The target was the SCP2 sterol-binding domain-containing protein from Aquidulcibacter sp.

Target sequence: MAYRRNTIASVPFASLEWGKALMERLNLNTAYARLAATWQGAVLFQDTETCRFLWLDIYEGKCRDVAAWTSTGDPATRDAPFVFRARTAVWRRLCEGTLHPTTALATRQLKVTGNMLQVMRYAQATVAMVKSAQEVSTSWT

Starting nanobody, numbered sequentially: QVQLVESGGGLVQAGGSLRLSCAASGSDLGVILYGWYRQAPGKQRELVAAIAVDDEIDYADSVKGRFTLSRDNAKNTVYLQMNSLKPEDTAVYYCNVLAYYRYWGQGTQVTVSS

The predicted pose of the binder on its target:
Amino acid sequence: MAYRRNTIASVPFASLEWGKALMERLNLNTAYARLAATWQGAVLFQDTETCRFLWLDIYEGKCRDVAAWTSTGDPATRDAPFVFRARTAVWRRLCEGTLHPTTALATRQLKVTGNMLQVMRYAQATVAMVKSAQEVSTSWT
Amino acid sequence: QVQLVESGGGLVQAGGSLRLSCAASGSDLGVILYGWYRQAPGKQRELVAAIAVDDEIDYADSVKGRFTLSRDNAKNTVYLQMNSLKPEDTAVYYCNVLAYYRYWGQGTQVTVSS
């Protein structure tokens, strides 16, 4: 049974189901595995409008676990050395492919908190991750 | 197209200081980060300092407290102030800009004598 033909039901952005779908796509993405081969550390995504958080346990080119929650609290409530923040419309455009991740960062539509050496070193891995996110059938309401 | 020109390298005694500069030229970069890499003979290139366009800065542990990265937006230039230099800081230093593409300078030699 082909996954795409029989599982096109959309899932809410940054939900646990969305995070699991992203994890599956990332772990099949050989370009991501190569670009993130030396990365160790969790990544946190925050939608600043819906207060949704998606946490990814990234280790040496693999996503090993995901968690998702909503909170008005500090994103540091789950340990993540790397936090990406954006409004819902920005996340939508990134996932739909109408906004490139480097453009979003340069114009500050997508904000990053974390070690700038890691941002510098792994920028192409971030682009590859967004390409995997674009493969997830996503609901925006 | 972006060009990066490094300058300020040279020979200095241990404990001394040098100031490297990297001047960027070109149009419409969409810069995310500026950084300095270094490569010592026989070693892999390592990233030692990076500054974001919102001025958030991080340093490698080996240079933290001794090196200071700064920007001059009017000149499209970043500076690396290197103090308390050690012989192990000897390397070719490369400016790198992360934008839509990644751009490299030609490198400037820093030699620290004992």
């Amino acid at each position: 049974m082909a996954y795409r033909r029989n599982t096109i039901a959309s899932v809410p952005f940054a939900s646990l189901e969305w995070g699991k779908a992203l994890m599956e796509r990332l772990n099949l993405n050989t370009a991501y595995a190569r670009l993130a081969a030396t990365w160790q550390g969790a990544v946190l995504f925050q939608d600043t409008e819906t207060c949704r958080f998606l946490w990814l346990d990234i280790y040496e080119g693999k996503c090993r676990d995901v968690a998702a929650w909503t909170s008005t609290g500090d994103p540091a409530t789950r340990d993540a050395p790397f936090v990406f923040r954006a409004r819902t419309a920005v996340w939508r455009r990134l996932c739909e492919g109408t906004l490139h991740p480097t453009t979003a960062l340069a114009t500050r539509q997508l904000k990053v908190t974390g070690n700038m050496l890691q941002v510098m070193r792994y920028a192409q891995a971030t682009v590859a991750m967004v390409k995997s996110a674009q493969e997830v059938s996503t609901s925006w309401t | 197209q972006v060009q990066l020109v490094e300058s300020g390298g040279g020979l200095v005694q241990a404990g001394g200081s040098l100031r490297l500069s990297c001047a960027a030229s070109g149009s419409d970069l969409g810069v995310i980060l500026y950084g300095w890499y270094r490569q010592a003979p026989g070693k892999q290139r390592e990233l030692v300092a990076a500054i974001a366009v919102d001025d958030e800065i991080d340093y490698a542990d080996s240079v933290k407290g001794r090196f200071t990265l700064s920007r001059d937006n009017a000149k499209n230039t970043v500076y690396l102030q290197m103090n308390s230099l050690k012989p192990e800081d000897t390397a070719v230093y490369y400016c790198n800009v992360l934008a839509y593409y990644r751009y490299w300078g030609q490198g400037t030699q820093v030699t620290v004598s004992s």

Every structure and effect on binding described here was computed, not measured.

The first variant combined p.Ala52Phe, p.Asp58Tyr and p.Tyr100His, and ranked far worse than the starting template. Binder Ala52 and Asp58 had both rested against target Met116, with Asp58 hydrogen-bonding to its backbone, while Tyr100 had met target His100. Two new rings may have crowded Met116, but the variant could not be placed reliably.

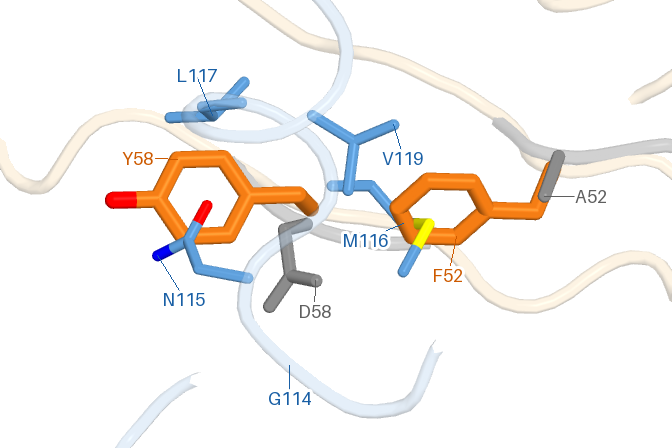
Replacements p.Asp58Tyr and p.Ala52Phe on the template's pose near target Met116, with old side chains gray, new ones orange and target residues blue. Each close-up shows one of several predicted models, with close polar atoms joined by dashes; the description keeps to bonds found in a majority of the models.

Predicted affinity was lower with p.Asp54Glu and p.Leu98Ser. Glu54 preserved the salt bridge to target Arg108, whereas Ser98 only grazed target Met120 and Ala123, where leucine had packed. Binder Leu33 also lost target Met116, so reduced packing seemed the likelier cause.

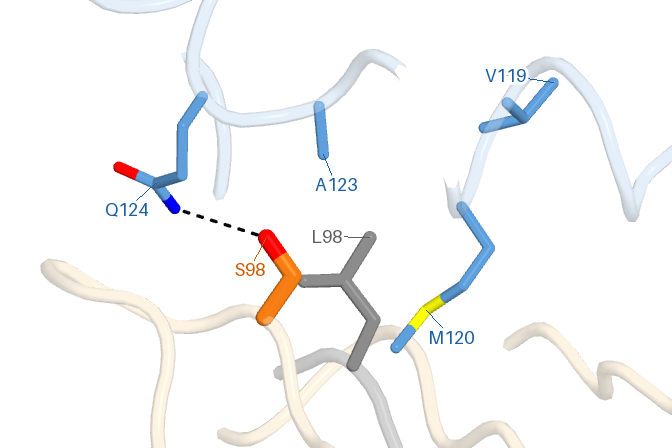
Replacement p.Leu98Ser beside target Met120, Ala123 and Gln124.

Alone, p.Tyr100Glu was predicted to be harmless, though it was not adopted. The CDR3 tyrosine had lain against target His100, and the glutamate merely brushed target Thr102, suggesting that the ring's contact was dispensable.

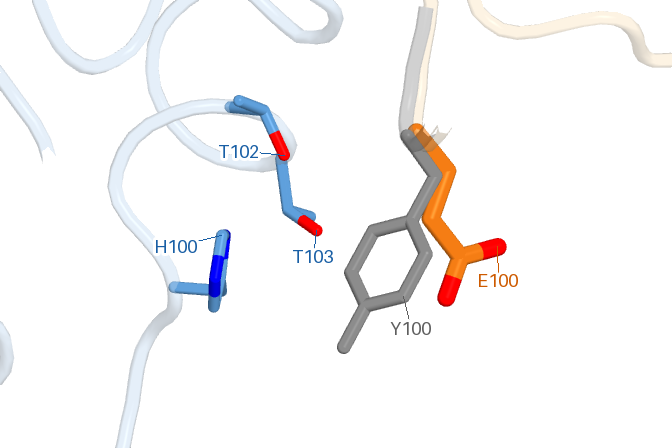
Replacement p.Tyr100Glu near target His100 and Thr102.

Together, p.Tyr59Lys and p.Asn96Trp were expected to hurt badly. Binder Tyr59 had scarcely reached target Leu117, but Asn96 had sat directly against target Met120. Tryptophan may have been too large there, although no dependable pose emerged to confirm it.

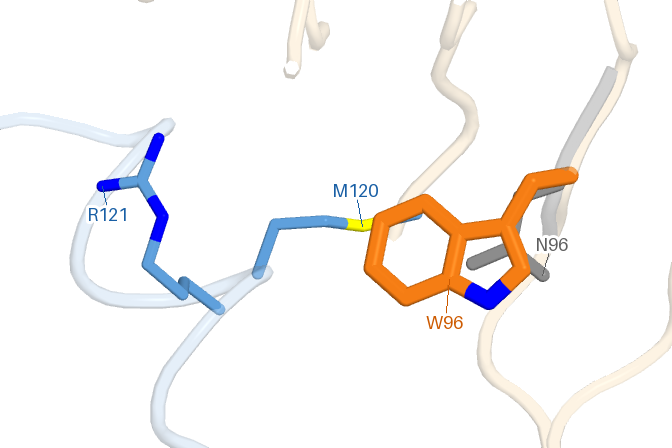
Replacement p.Asn96Trp on the template's pose, beside target Met120 and Arg121.

A variant pairing p.Glu56Arg with p.Tyr100Glu ranked better and became the template. In CDR2, Arg56 kept the packing against target Met116 and added a hydrogen bond to the backbone of target Val112, despite lying near the like charge of target Arg108. Since Glu100 alone had made little difference, the gain probably came from arginine, whose long side chain can donate hydrogen bonds to backbone carbonyls.

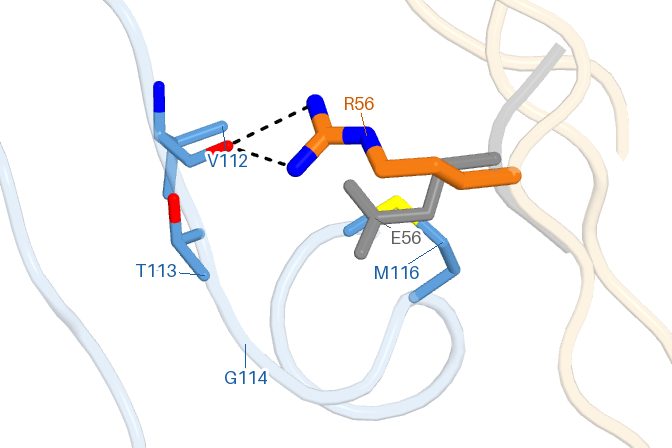
Replacement p.Glu56Arg with target Val112 and Met116.

Against this new template, p.Asp58Tyr, p.Asn96Phe and p.Val97Ile were predicted to be very harmful. Tyr58 lay on target Met116 and Leu117 without aspartate's backbone hydrogen bond. Phe96 still met target Met120, and Ile97 made no lasting contact. Binder Val53 and Glu100 gained contacts, but Leu33, Leu47 and Ala50 each lost one, suggesting a poorer fit on the target's hydrophobic helix.

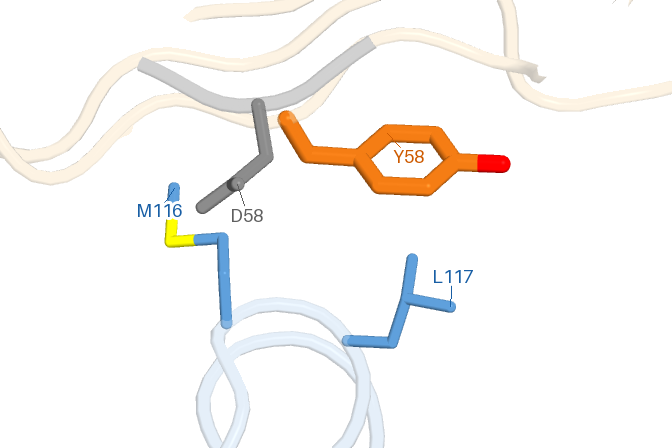
Replacement p.Asp58Tyr by target Met116 and Leu117, with the template overlaid on the new pose.

Predicted affinity was higher with p.Gly30Pro, p.Leu33Ile and p.Leu98Asn, and all three were carried forward. In CDR1, Pro30 packed against target Ala106, which glycine had hardly reached, and Ile33 retained target Met116, Val119 and Met120. Asn98 traded leucine's packing for a hydrogen bond from its own backbone to target Gln124. Binder Leu29 and Tyr37 gained contacts, while Arg102 lost its bond to the backbone of target Met120. Proline may also have stiffened the loop, but no replacement was tested separately.

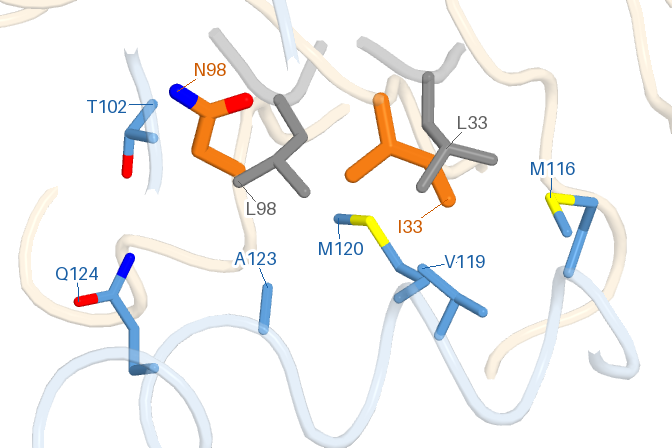
Replacements p.Leu33Ile and p.Leu98Asn along target Met116, Met120 and Gln124.

The single replacement p.Arg102Asp ranked far worse. Binder Arg102 had no stable partner in this template and Asp102 only skimmed target Gln124, so direct contacts did not explain the drop. The charge reversal may have shifted the loops, since binder Leu29 lost target His100 and Thr102, and binder Ala99 lost target Met120.

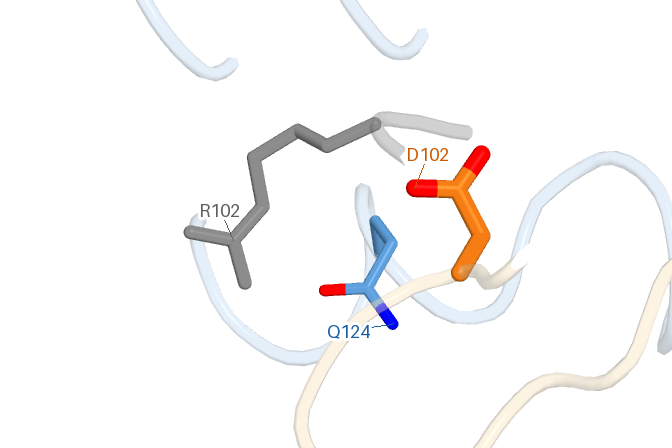
Replacement p.Arg102Asp near target Gln124, with the template overlaid on the new pose.

With p.Ile32Val and p.Tyr59Phe, predicted affinity was essentially unchanged, and the template stood. The shorter Val32 kept target Thr102 and Leu105 but not Ala106, which binder Val53 picked up. Other gains and losses apparently balanced. Phe59, like tyrosine, stayed at the fringe of target Leu117.

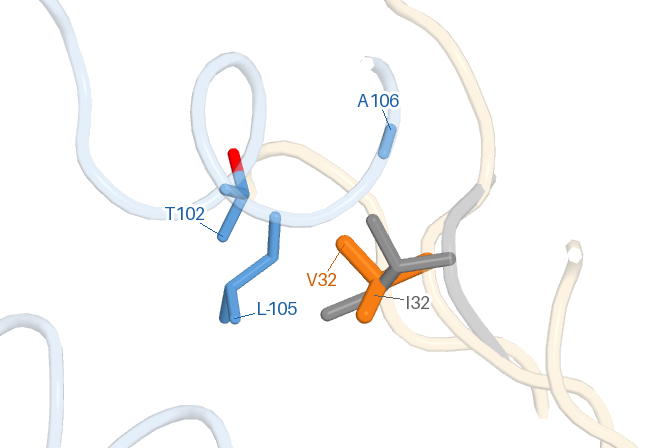
Replacement p.Ile32Val facing target Thr102, Leu105 and Ala106.

On its own, p.Ala50Thr was expected to hurt severely. Ala50, in CDR2, had nestled among target Met116, Leu117 and Met120, and the variant had no convincing binding mode. A site that suited a methyl group probably could not accommodate a branched, polar side chain.

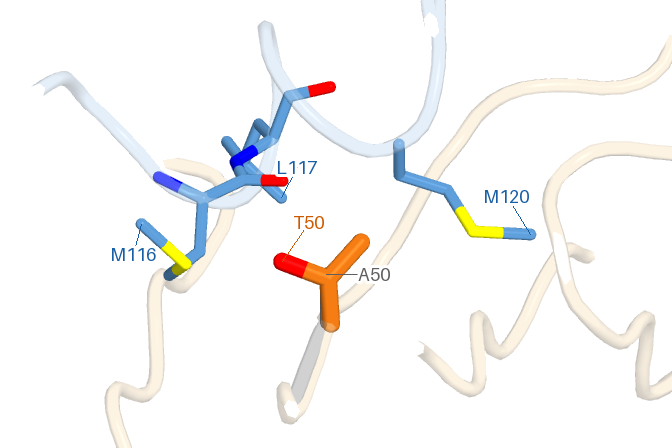
Replacement p.Ala50Thr on the template's pose, among target Met116, Leu117 and Met120.

The combination of p.Gly35Lys, p.Asp54Tyr and p.Ala99Leu ranked far worse. Binder Gly35 had bordered target Met120, Ala99 had packed against it, and Asp54 had formed the salt bridge to target Arg108. Added bulk or the lost charge pair could have been responsible, but the pose was too uncertain to tell.

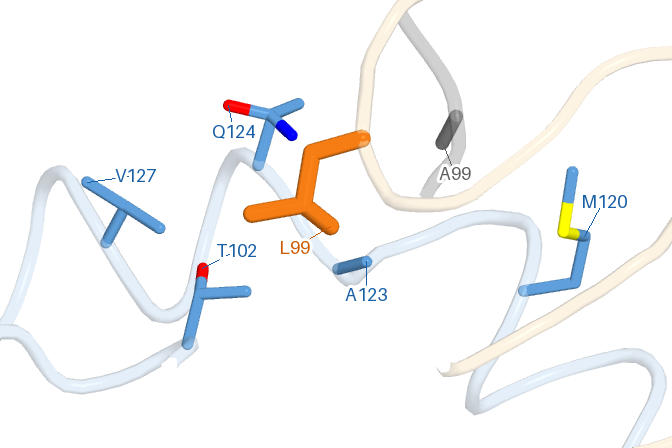
Replacement p.Ala99Leu on the template's pose, near target Thr102, Met120 and Ala123.

Predicted affinity was much lower for p.Ile33Phe with p.Asp58Gln. Both original residues had touched target Met116, with Ile33 also covering target Val119 and Met120. The variant could not be positioned with confidence, perhaps because phenylalanine overfilled that space.

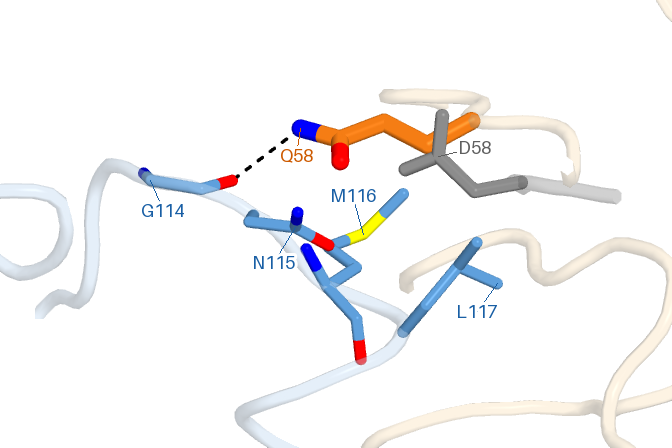
Replacement p.Asp58Gln near target Asn115 and Met116.

Tested alone, p.Asp58Gln was predicted to be harmful, though less so, implying that Phe33 had added to the previous loss. Gln58 kept aspartate's packing and its hydrogen bond to the backbone of target Met116, and even reached target Leu117, so the contacts did not account for the result. A short, charged acceptor may have suited that backbone better.

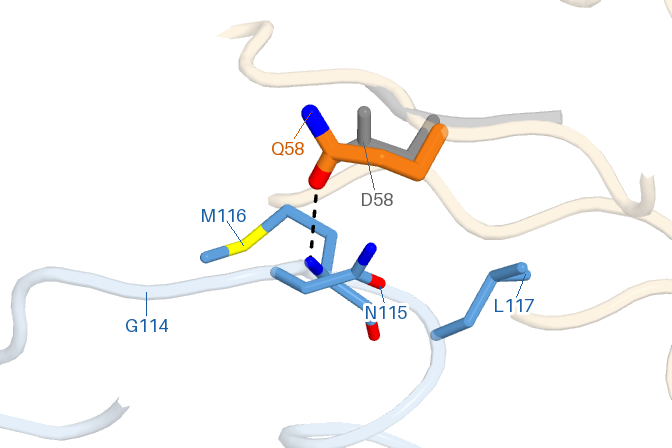
Replacement p.Asp58Gln with target Asn115, Met116 and Leu117.

A variant carrying p.Asp54Tyr, p.Val97Met and p.Tyr101Phe was expected to hurt greatly. It gave no trustworthy pose. Binder Val97 and Tyr101 had been marginal to the interface, which cast suspicion on the loss of Asp54's salt bridge to target Arg108, although Tyr54 was never tested alone.

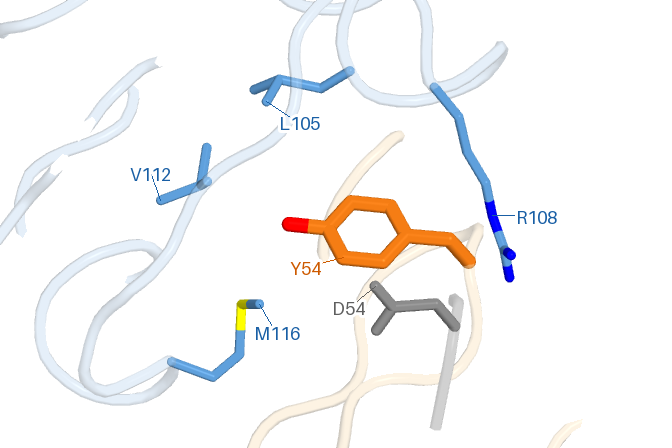
Replacement p.Asp54Tyr near target Leu105, Arg108 and Val112.

Combining p.Ile32Val, p.Arg56Lys and p.Ala99Pro gave a variant that ranked worse. Val32 and Lys56 reproduced their predecessors' contacts, but Pro99 gave up alanine's packing on target Met120. Binder Asn96 also lost Met120, and Leu47 lost target Arg121. Proline may have distorted CDR3, though the other replacements could not be ruled out.

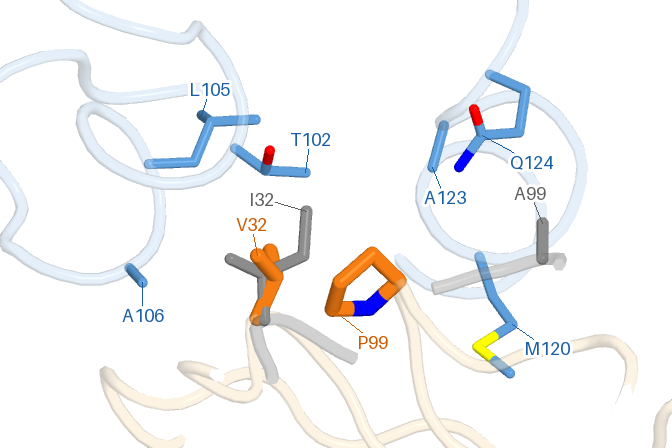
Replacements p.Ile32Val and p.Ala99Pro with target Thr102, Leu105 and Met120.

The replacement p.Ile32Phe was predicted to be helpful and was kept. Phe32 held on to target Leu105 and Ala106, left Thr102, and reached Val112 and Val119. The larger ring seemed to fill a hydrophobic space between the target's helices that neither isoleucine nor valine had spanned.

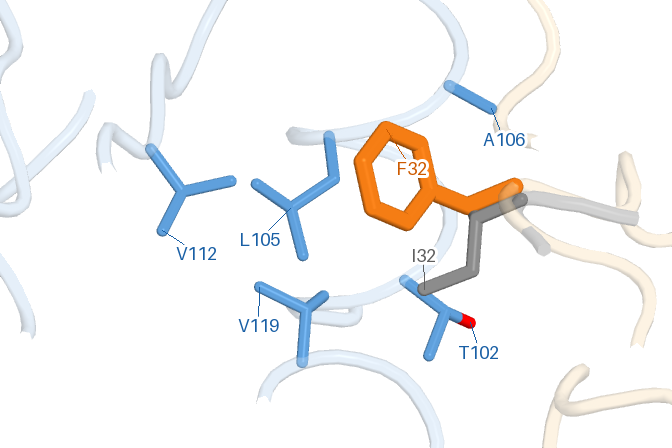
Replacement p.Ile32Phe among target Leu105, Ala106, Val112 and Val119.

This variant was the best overall and ranked far better than the start. It carried p.Gly30Pro, p.Ile32Phe, p.Leu33Ile, p.Glu56Arg, p.Leu98Asn and p.Tyr100Glu, and its interface was modelled with confidence.

Final sequence: QVQLVESGGGLVQAGGSLRLSCAASGSDLPVFIYGWYRQAPGKQRELVAAIAVDDRIDYADSVKGRFTLSRDNAKNTVYLQMNSLKPEDTAVYYCNVNAEYRYWGQGTQVTVSS

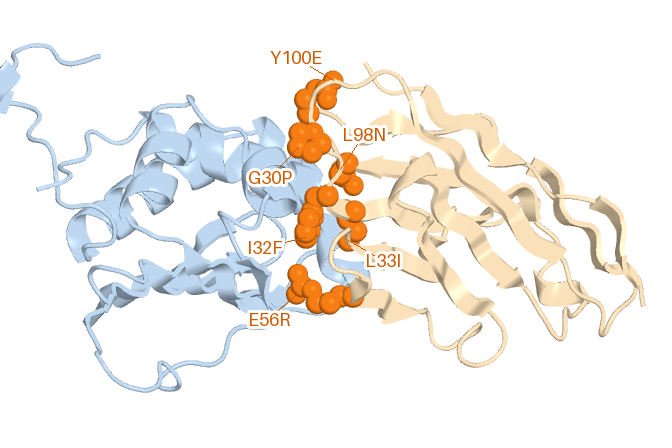
The final complex, with the target pale blue, the binder pale orange and side chains that differ from the start as orange spheres.

Overall, the predictions favored a close hydrophobic fit over target Met116, Leu117, Val119 and Met120, extending to Leu105 and Ala106. On the binder, that meant an aromatic ring at 32, an aliphatic side chain at 33 and a small alanine at 50, supported by Pro30, Val53 and framework Leu47. Around this core they favored hydrogen bonds to the target's backbone: Arg56 to Val112, Asp58 to Met116 and, in the final model, Arg102 to Met120 and Arg121. Binder Asn98 added a bond to target Gln124, while position 100 tolerated losing its ring. The clearest things to avoid were threonine at 50, glutamine at 58 and aspartate at 102. Combined variants also argued, less directly, against aromatic residues at 33, 52, 54, 58 and 96, and against replacing Ala99.